The target was a DUF3617 family protein from Sedimenticola, with this sequence: MSVRYAMLASVLLFTMTPAAAEDMQISPGLWEVQITSKMPMLPQPTVKSMQHCFTTGQLSPDKIMENSSNCEFSDVQSSGSELNWKMSCTGHGGSMSGTGHFESAGTSMNGTLLMTMQMQGQQITMEHQWSGKRIGDCP

The starting design was an antibody Fv with these heavy and light variable domains: VH: QVQLLESGAELARPGASVKLSCKASGYTSDEDFAQWVRQRPGQGLEWIGAINLNNGDARYSQKFKGKATLTADTSSSTASMQLSSLASEDSAVYYCARVTPFHEYWGQGTSVTVSS VL: DIQMTQSPSSLSASLGGKVTITCKANQDLRKYLAWYQHKPGKGPRLLIYYASTLQSGISSRFSGSGSGRDYSFSISNLEPEDAATYYCLQRDTTPFTFGGGTKLEIK

In silico complex, binder last:
Amino acid sequence: MSVRYAMLASVLLFTMTPAAAEDMQISPGLWEVQITSKMPMLPQPTVKSMQHCFTTGQLSPDKIMENSSNCEFSDVQSSGSELNWKMSCTGHGGSMSGTGHFESAGTSMNGTLLMTMQMQGQQITMEHQWSGKRIGDCP
Amino acid sequence: QVQLLESGAELARPGASVKLSCKASGYTSDEDFAQWVRQRPGQGLEWIGAINLNNGDARYSQKFKGKATLTADTSSSTASMQLSSLASEDSAVYYCARVTPFHEYWGQGTSVTVSS
Amino acid sequence: DIQMTQSPSSLSASLGGKVTITCKANQDLRKYLAWYQHKPGKGPRLLIYYASTLQSGISSRFSGSGSGRDYSFSISNLEPEDAATYYCLQRDTTPFTFGGGTKLEIK
């Protein structure tokens, strides 16, 4: 059973807040992202690779956690090179909570997402390691 | 319910090869692995290796590289382990487990006896 | 390979009592440590994984704790069926490695 982050439901309206703390910055473009997931029960990590086009250089938890409309992010702290947060998500037949820590060097990015998920009466904890590298311009 | 069907006991001569199998039914999962463990007489458990049934990636304990070869047939939900160049030290009970994100299902073990 | 030191190697205890078994690793396991019960003629049985998470269907008389390199496993209110050999298994880094085992006798 795989965990799936589906949907971008919600709208979000960014109000006219002042530009506050600096968002974590990356170089926009086409990126190759690798996610290595370690689940306590499995005898090996699983690895997924994907390409994603980042059209802006400013990242926030909702842009990293695709389809996060059922999630609330808290304790968000960021600078140009670092992003930390806590989250709580509901829906999809279960609940999920966790923390994220990401660091950027502009054209490369690494992060760790520690999550606890409850599905069908079972609770499982998993660790996702993200690494990304800019590989060119968006098509 | 979940069932693991293991191949039967093996009696082999030194130098021969045997192939053990572990077929599972009664569950479905996006992540499905087999792990193999043995116990020699009077010894503790030894981890041999594991294989991802979805893509065939196998990992081995160093001790068993060259001795054990793990394969999987996803269409029949069967994991197999071939033991080659058998010696008396390979006499043991070999256990298969099938592992998913939420559950781990163990077989009862397959005895392998190597004698001249 | 990660080395696991499990103690004690054998243990005798009374019905209704409590026992504790320890495992120490030569590196941080980040809580990827499991505990198994093994009886002759049967397959191993997973009791606890991720240091302290009880597997579904396992009695709460079994418990685990620890972090880093040091882990403990306990059985409370011992029953005759608890006579078995118990193993820790580190699941942080392949190849996975078992501790040496603890044979528990109930007197």

The site centered on a largely nonpolar target loop, Met39-Pro40-Met41-Leu42-Pro43-Gln44. Beside it lay the charged strand residues Lys38 and Glu127, and a second patch formed by Met119, Gln120, Gln122 and Ile124. Both antibody chains surrounded the loop, while the light chain met the charged residues and heavy CDR3 reached the second patch. Residues are numbered sequentially along each chain, without an antibody numbering scheme.

All structures and binding outcomes here were predicted from models of the interface, and none was measured. Each step edited the working design, meaning the best design so far, and was compared with it.

## Step 1: Heavy 99

Heavy Val99Thr left computed binding about the same and was not kept. This CDR3 valine rested against target Met41, Leu42 and Pro43, and the similarly shaped threonine did likewise. Light Arg91 lost a hydrogen bond to the target Pro40 backbone, with no evident net cost.

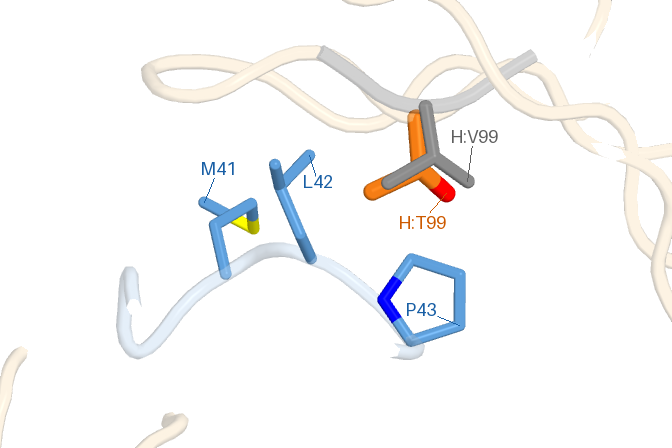
Heavy Val99Thr is overlaid on the new pose, with the old side chain gray, the new one orange, and target Met41, Leu42 and Pro43 blue. Dashes in these pictures mark polar contacts in a single prediction; only those that persist from model to model count as bonds in the text.

## Step 2: Light 56

Light Ser56Leu made little difference to predicted affinity. The CDR2 serine only grazed target Gln122, whereas leucine lay against Gln120. A nonpolar group probably gained little from meeting this polar residue, and serine stayed.

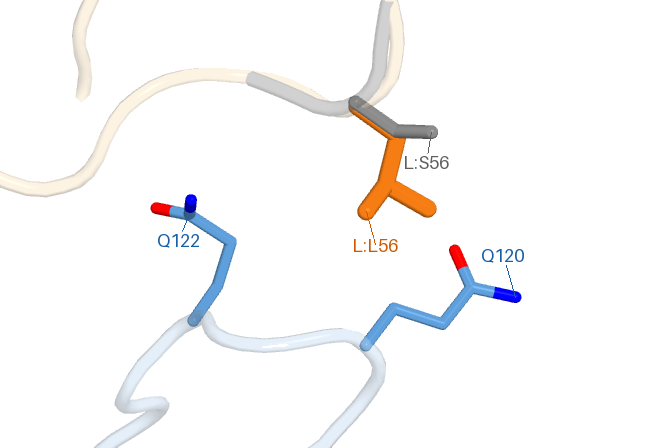
Light Ser56Leu is overlaid on the new pose beside target Gln120 and Gln122.

## Step 3: Heavy 104

Heavy Glu104Ile was disfavored by the calculation. The CDR3 glutamate had hardly reached target Met41, while isoleucine packed against it, and light Asp92 gained a salt bridge to target Lys38. These apparent gains did not explain the result, and the edit was dropped.

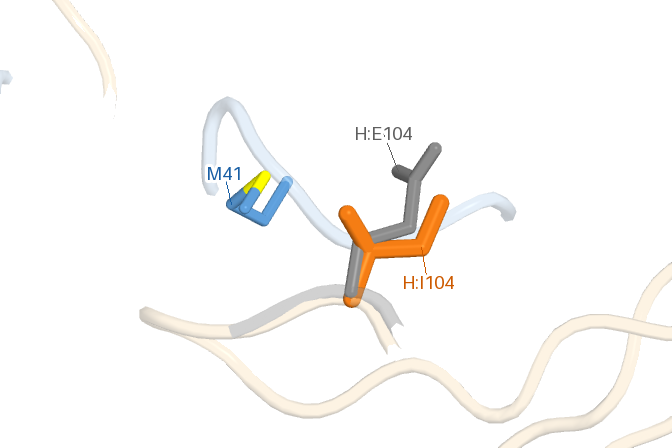
Heavy Glu104Ile is overlaid on the new pose next to target Met41.

## Step 4: Heavy 99 and light 92

With heavy Val99Trp/light Asp92Glu, computed binding went down. Valine had fitted against target Met41, Leu42 and Pro43, and the light CDR3 aspartate had made a backbone hydrogen bond to target Lys38. The variant could not be placed reliably. Tryptophan may have crowded the loop, but the two effects could not be separated, and neither edit was kept.

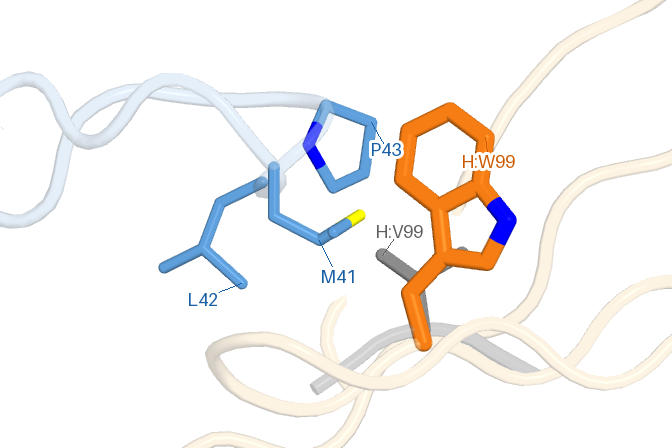
Heavy Val99Trp is laid onto the earlier pose with target Met41, Leu42 and Pro43.

## Step 5: Heavy 102

Heavy Phe102Leu was predicted to strengthen binding and entered the working design. The CDR3 phenylalanine had contacted target Met117, Met119 and Ile124. Leucine kept Met119 and Ile124 and exchanged Met117 for Gln120. A close approach between the positive charges of light Arg30 and target Lys38 also disappeared, so the benefit may have combined a better local fit with less repulsion elsewhere.

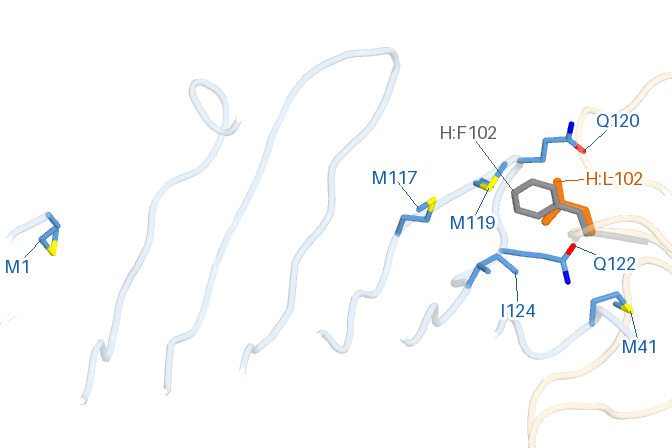
Heavy Phe102Leu is shown among target residues including Met117, Met119, Gln120 and Ile124.

## Step 6: Light 32

Predicted affinity fell with light Tyr32Asn. The CDR1 tyrosine lay against target Lys38 and Pro40 and hydrogen-bonded to Glu127, whereas asparagine merely brushed Lys38. It was probably too short to replace either the ring's surface or the hydroxyl's reach, and tyrosine was retained.

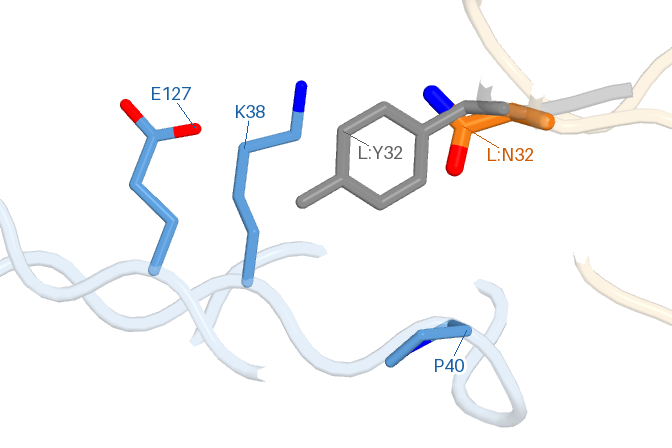
Light Tyr32Asn is shown with target Lys38, Pro40 and Glu127.

## Step 7: Heavy 102

Heavy Leu102Asn was computed to be unfavorable, so leucine remained. Asparagine still touched target Met119 and Ile124, traded Gln120 for Gln122, and added a hydrogen bond to the Met119 backbone. An amide must shed water to enter an interface, and the new bond may not have repaid that cost and the loss of nonpolar surface.

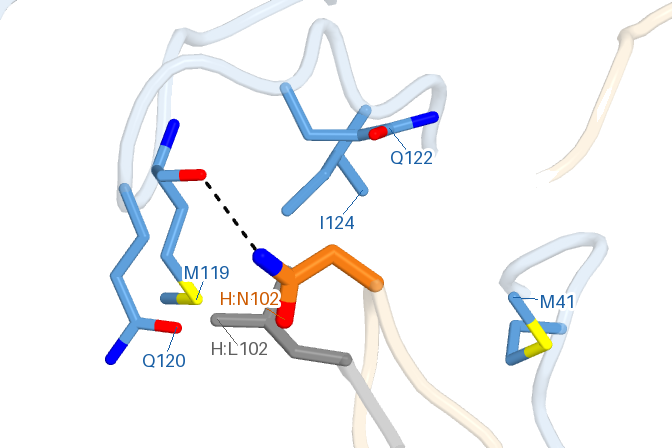
Heavy Leu102Asn appears beside target Met119, Gln120, Gln122 and Ile124.

## Step 8: Light 49

Light Tyr49Trp was predicted to weaken binding and was set aside. In the working design, this framework tyrosine contacted target Pro40 and Met41 and hydrogen-bonded to Gln122. Tryptophan kept the packing and added Ile124, but lost that bond.

Heavy Glu31 and Phe33 gained contact with target Thr46. However, hydrogen bonds from light Tyr32 to target Glu127 and from light Arg91 to the target Pro40 backbone vanished, and light Arg30 again approached target Lys38. The larger ring may have shifted the whole fit.

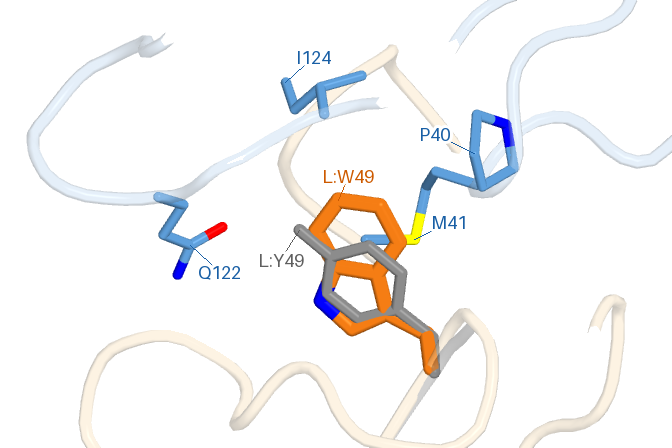
Light Tyr49Trp is overlaid on the new pose with target Pro40, Met41, Gln122 and Ile124.

## Step 9: Heavy 31

The calculation was essentially indifferent to heavy Glu31Tyr. The CDR1 glutamate leaned on target Leu42, and tyrosine extended that contact to Met39. The broader coverage brought no clear predicted benefit, so the working design was unchanged.

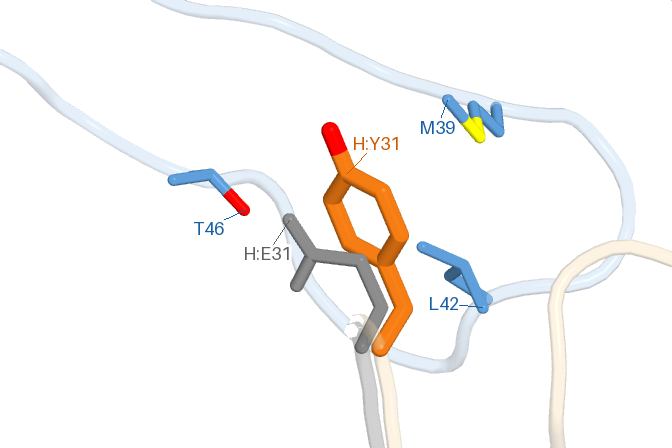
Heavy Glu31Tyr is drawn with target Met39, Leu42 and Thr46.

## Step 10: Heavy 33 and 101

Computed binding went down sharply with heavy Phe33Met/Pro101Trp, and the pair was discarded. The CDR1 phenylalanine had covered target Leu42, Pro43 and Gln44, and the CDR3 proline had met Met39 and Leu42. No dependable arrangement emerged for the variant. Losing the flat phenyl ring, replacing a compact, rigid proline with tryptophan, or both could have spoiled the fit around the loop.

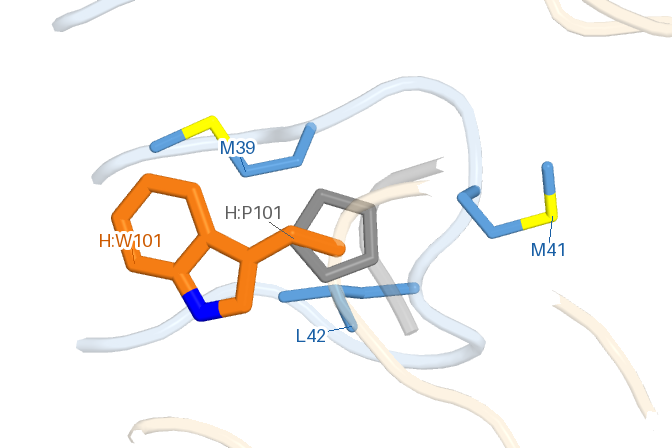
Heavy Pro101Trp is shown near target Met39, Met41 and Leu42.

## Step 11: Heavy 101 and light 49

Heavy Pro101Leu/light Tyr49Val left predicted affinity roughly level and was not adopted. Leucine kept target Met39 and reached Met119 and Ile124 in place of Leu42. Valine preserved contact with target Pro40 and Met41 but could not bond to Gln122. Heavy Val99 also lost target Met41, and light Arg30 drew near target Lys38. Gains and losses may have canceled.

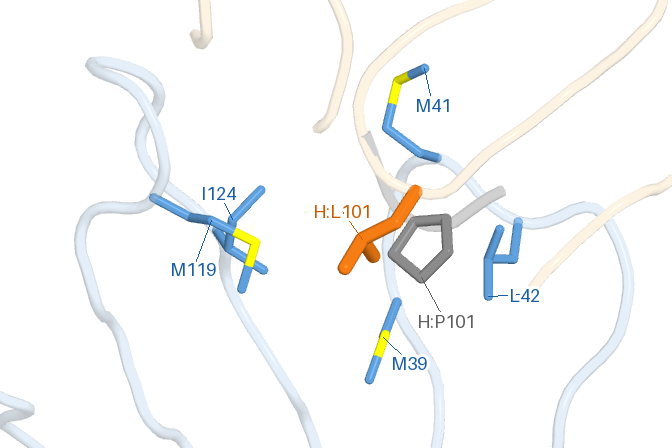
Heavy Pro101Leu appears with target Met39, Leu42, Met119 and Ile124.

## Step 12: Light 32

Light Tyr32Glu was strongly disfavored by the calculation and was rejected. It removed the ring that rested on target Lys38 and Pro40 and the hydroxyl that bonded to Glu127. The variant's placement was too uncertain to read contacts from, but a negative charge near target Glu127 could have added repulsion to the lost packing.

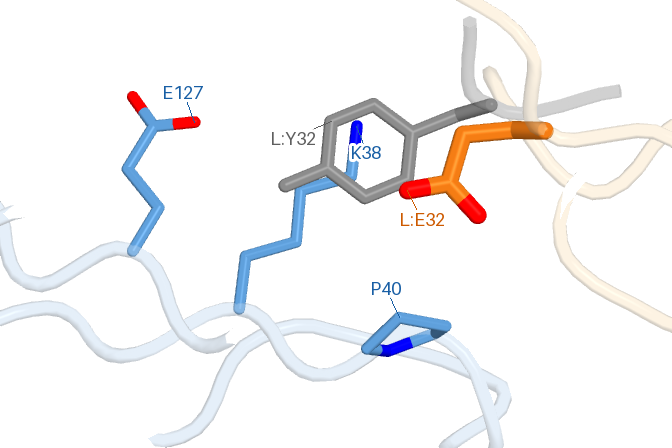
Light Tyr32Glu is drawn beside target Lys38, Pro40 and Glu127.

## Step 13: Heavy 52

Computed binding hardly moved with heavy Asn52Ser. Both side chains only skimmed target Gln44 from this CDR2 position, so there was probably little to gain or lose. Asparagine stayed.

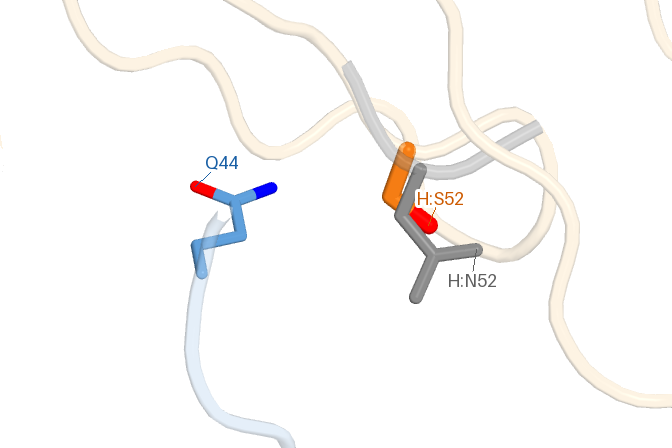
Heavy Asn52Ser is shown next to target Gln44.

## Step 14: Heavy 100 and light 30

Heavy Thr100Met/light Arg30Ser lowered predicted affinity and was not carried forward. In heavy CDR3, methionine made only glancing contact with target Met41 and Leu42, as threonine had. In light CDR1, serine gave up arginine's salt bridge to target Glu127 and found no steady partner. At target Lys38, light Asp92 gained a salt bridge while light Arg91 lost its backbone hydrogen bond. The missing Glu127 bridge was a plausible cause, although neither edit was tested alone.

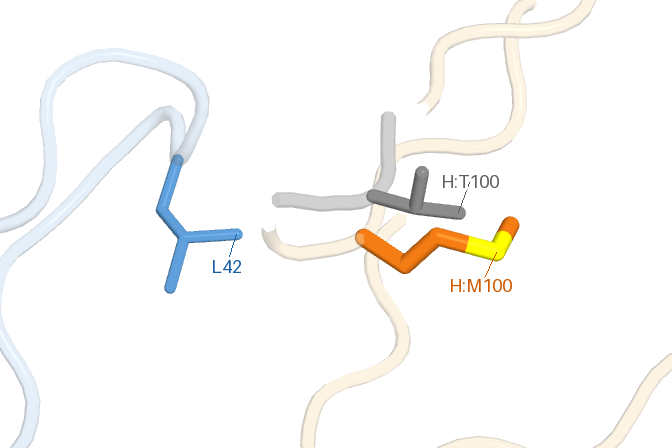
Heavy Thr100Met is shown with target Leu42.

## Step 15: Heavy 104

Predicted affinity fell steeply with heavy Glu104Trp, and glutamate was kept. Its slight contact with target Met41 could not account for the drop, and the variant gave no trustworthy pose. Together with the isoleucine result, this suggested that the position tolerated hydrophobic replacements poorly, perhaps because glutamate helped shape CDR3.

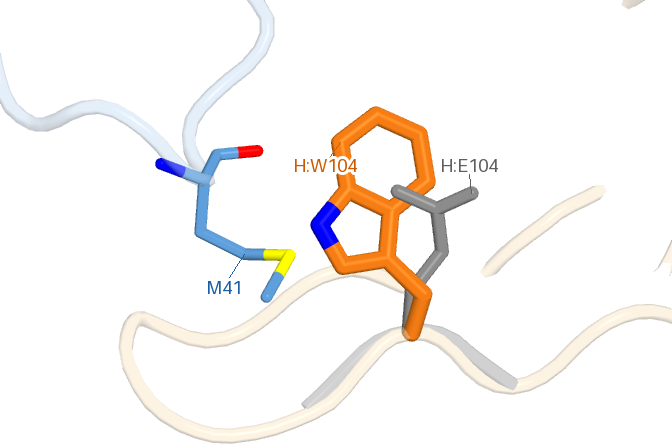
Heavy Glu104Trp is laid onto the earlier pose beside target Met41.

## Step 16: Heavy 100 and light 49

Heavy Thr100Leu/light Tyr49Asp was favored by the calculation and became the working design. Leucine, like threonine, scarcely touched target Met41 and Leu42. Aspartate stayed against target Pro40 and replaced tyrosine's Met41 packing and Gln122 bond with a hydrogen bond to the Met41 backbone. Even a nonpolar loop offers backbone NH groups that suit a carboxylate.

Heavy Glu104 now packed against target Met41, while light Leu46 lost that contact. Heavy Leu102 left target Gln120, and light Arg91 lost its bond to the target Pro40 backbone. The interface seemed to have resettled, and neither edit could be credited alone.

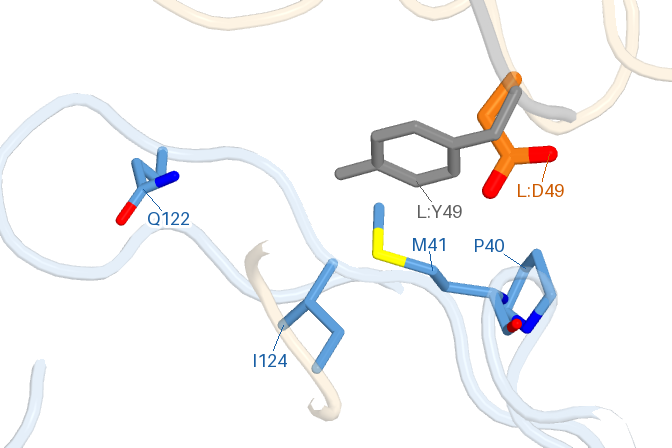
Light Tyr49Asp is shown with target Pro40, Met41, Gln122 and Ile124.

## Step 17: Heavy 102

Computed binding went up with heavy Leu102Tyr, which was kept. Leucine had by then been resting on target Gln122 and Ile124, whereas tyrosine spanned Met119, Gln120 and Gln122. A broad ring with a polar tip may have suited this mixture of methionine and glutamines. Phenylalanine had earlier lost to leucine, so the hydroxyl or the changed surroundings may have mattered more than aromaticity itself. Light Asp49 lost its contacts with target Pro40 and the Met41 backbone, casting doubt on their importance.

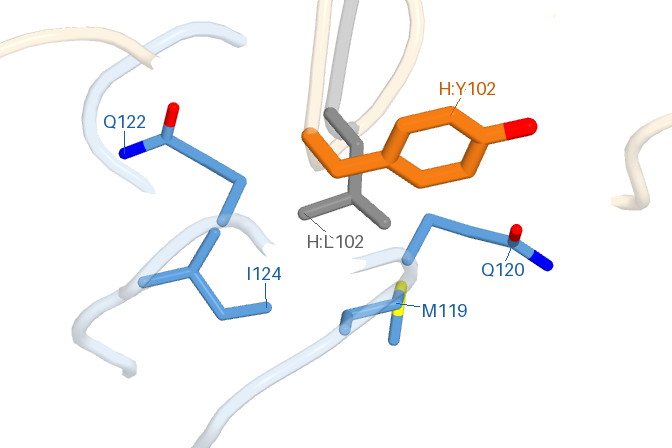
Heavy Leu102Tyr appears among target Met119, Gln120, Gln122 and Ile124.

## The resulting design

The best design carried heavy Thr100Leu/Phe102Tyr and light Tyr49Asp. Its predicted binding was far better than that of the start, although its interface was modeled with only moderate confidence.

Its sequences were: VH: QVQLLESGAELARPGASVKLSCKASGYTSDEDFAQWVRQRPGQGLEWIGAINLNNGDARYSQKFKGKATLTADTSSSTASMQLSSLASEDSAVYYCARVLPYHEYWGQGTSVTVSS VL: DIQMTQSPSSLSASLGGKVTITCKANQDLRKYLAWYQHKPGKGPRLLIDYASTLQSGISSRFSGSGSGRDYSFSISNLEPEDAATYYCLQRDTTPFTFGGGTKLEIK

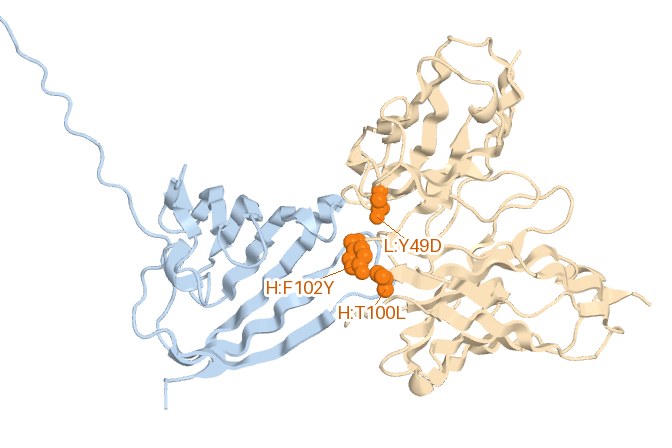
The whole final complex is shown with the target pale blue, the binder pale orange, and side chains that differ from the start as orange spheres.

## What the predictions favored

The predictions favored a close, largely nonpolar fit around the target loop from Met39 to Gln44. The ring of heavy Phe33 and the compact heavy Val99 and Pro101 supplied it, joined by light Tyr50 and Phe96 and by backbone bonding from light Arg91, although these light residues were never varied. At the charged edge, the preferred designs kept light Tyr32 to pack and hydrogen-bond, and light Arg30 to pair with target Glu127.

The clearest place to tune was heavy 102, where the patch around target Met119 favored substantial nonpolar surface, first as leucine and then as tyrosine. Aspartate at light 49 and leucine at heavy 100 were favored as a pair.

The predictions argued against asparagine or glutamate at light 32, asparagine at heavy 102, and hydrophobic replacements for heavy Glu104. Every variant that introduced tryptophan around the loop was disfavored, alone or paired with another edit. The calculations favored side chains that matched the available space and preserved the polar contacts at target Glu127 over those that simply added bulk.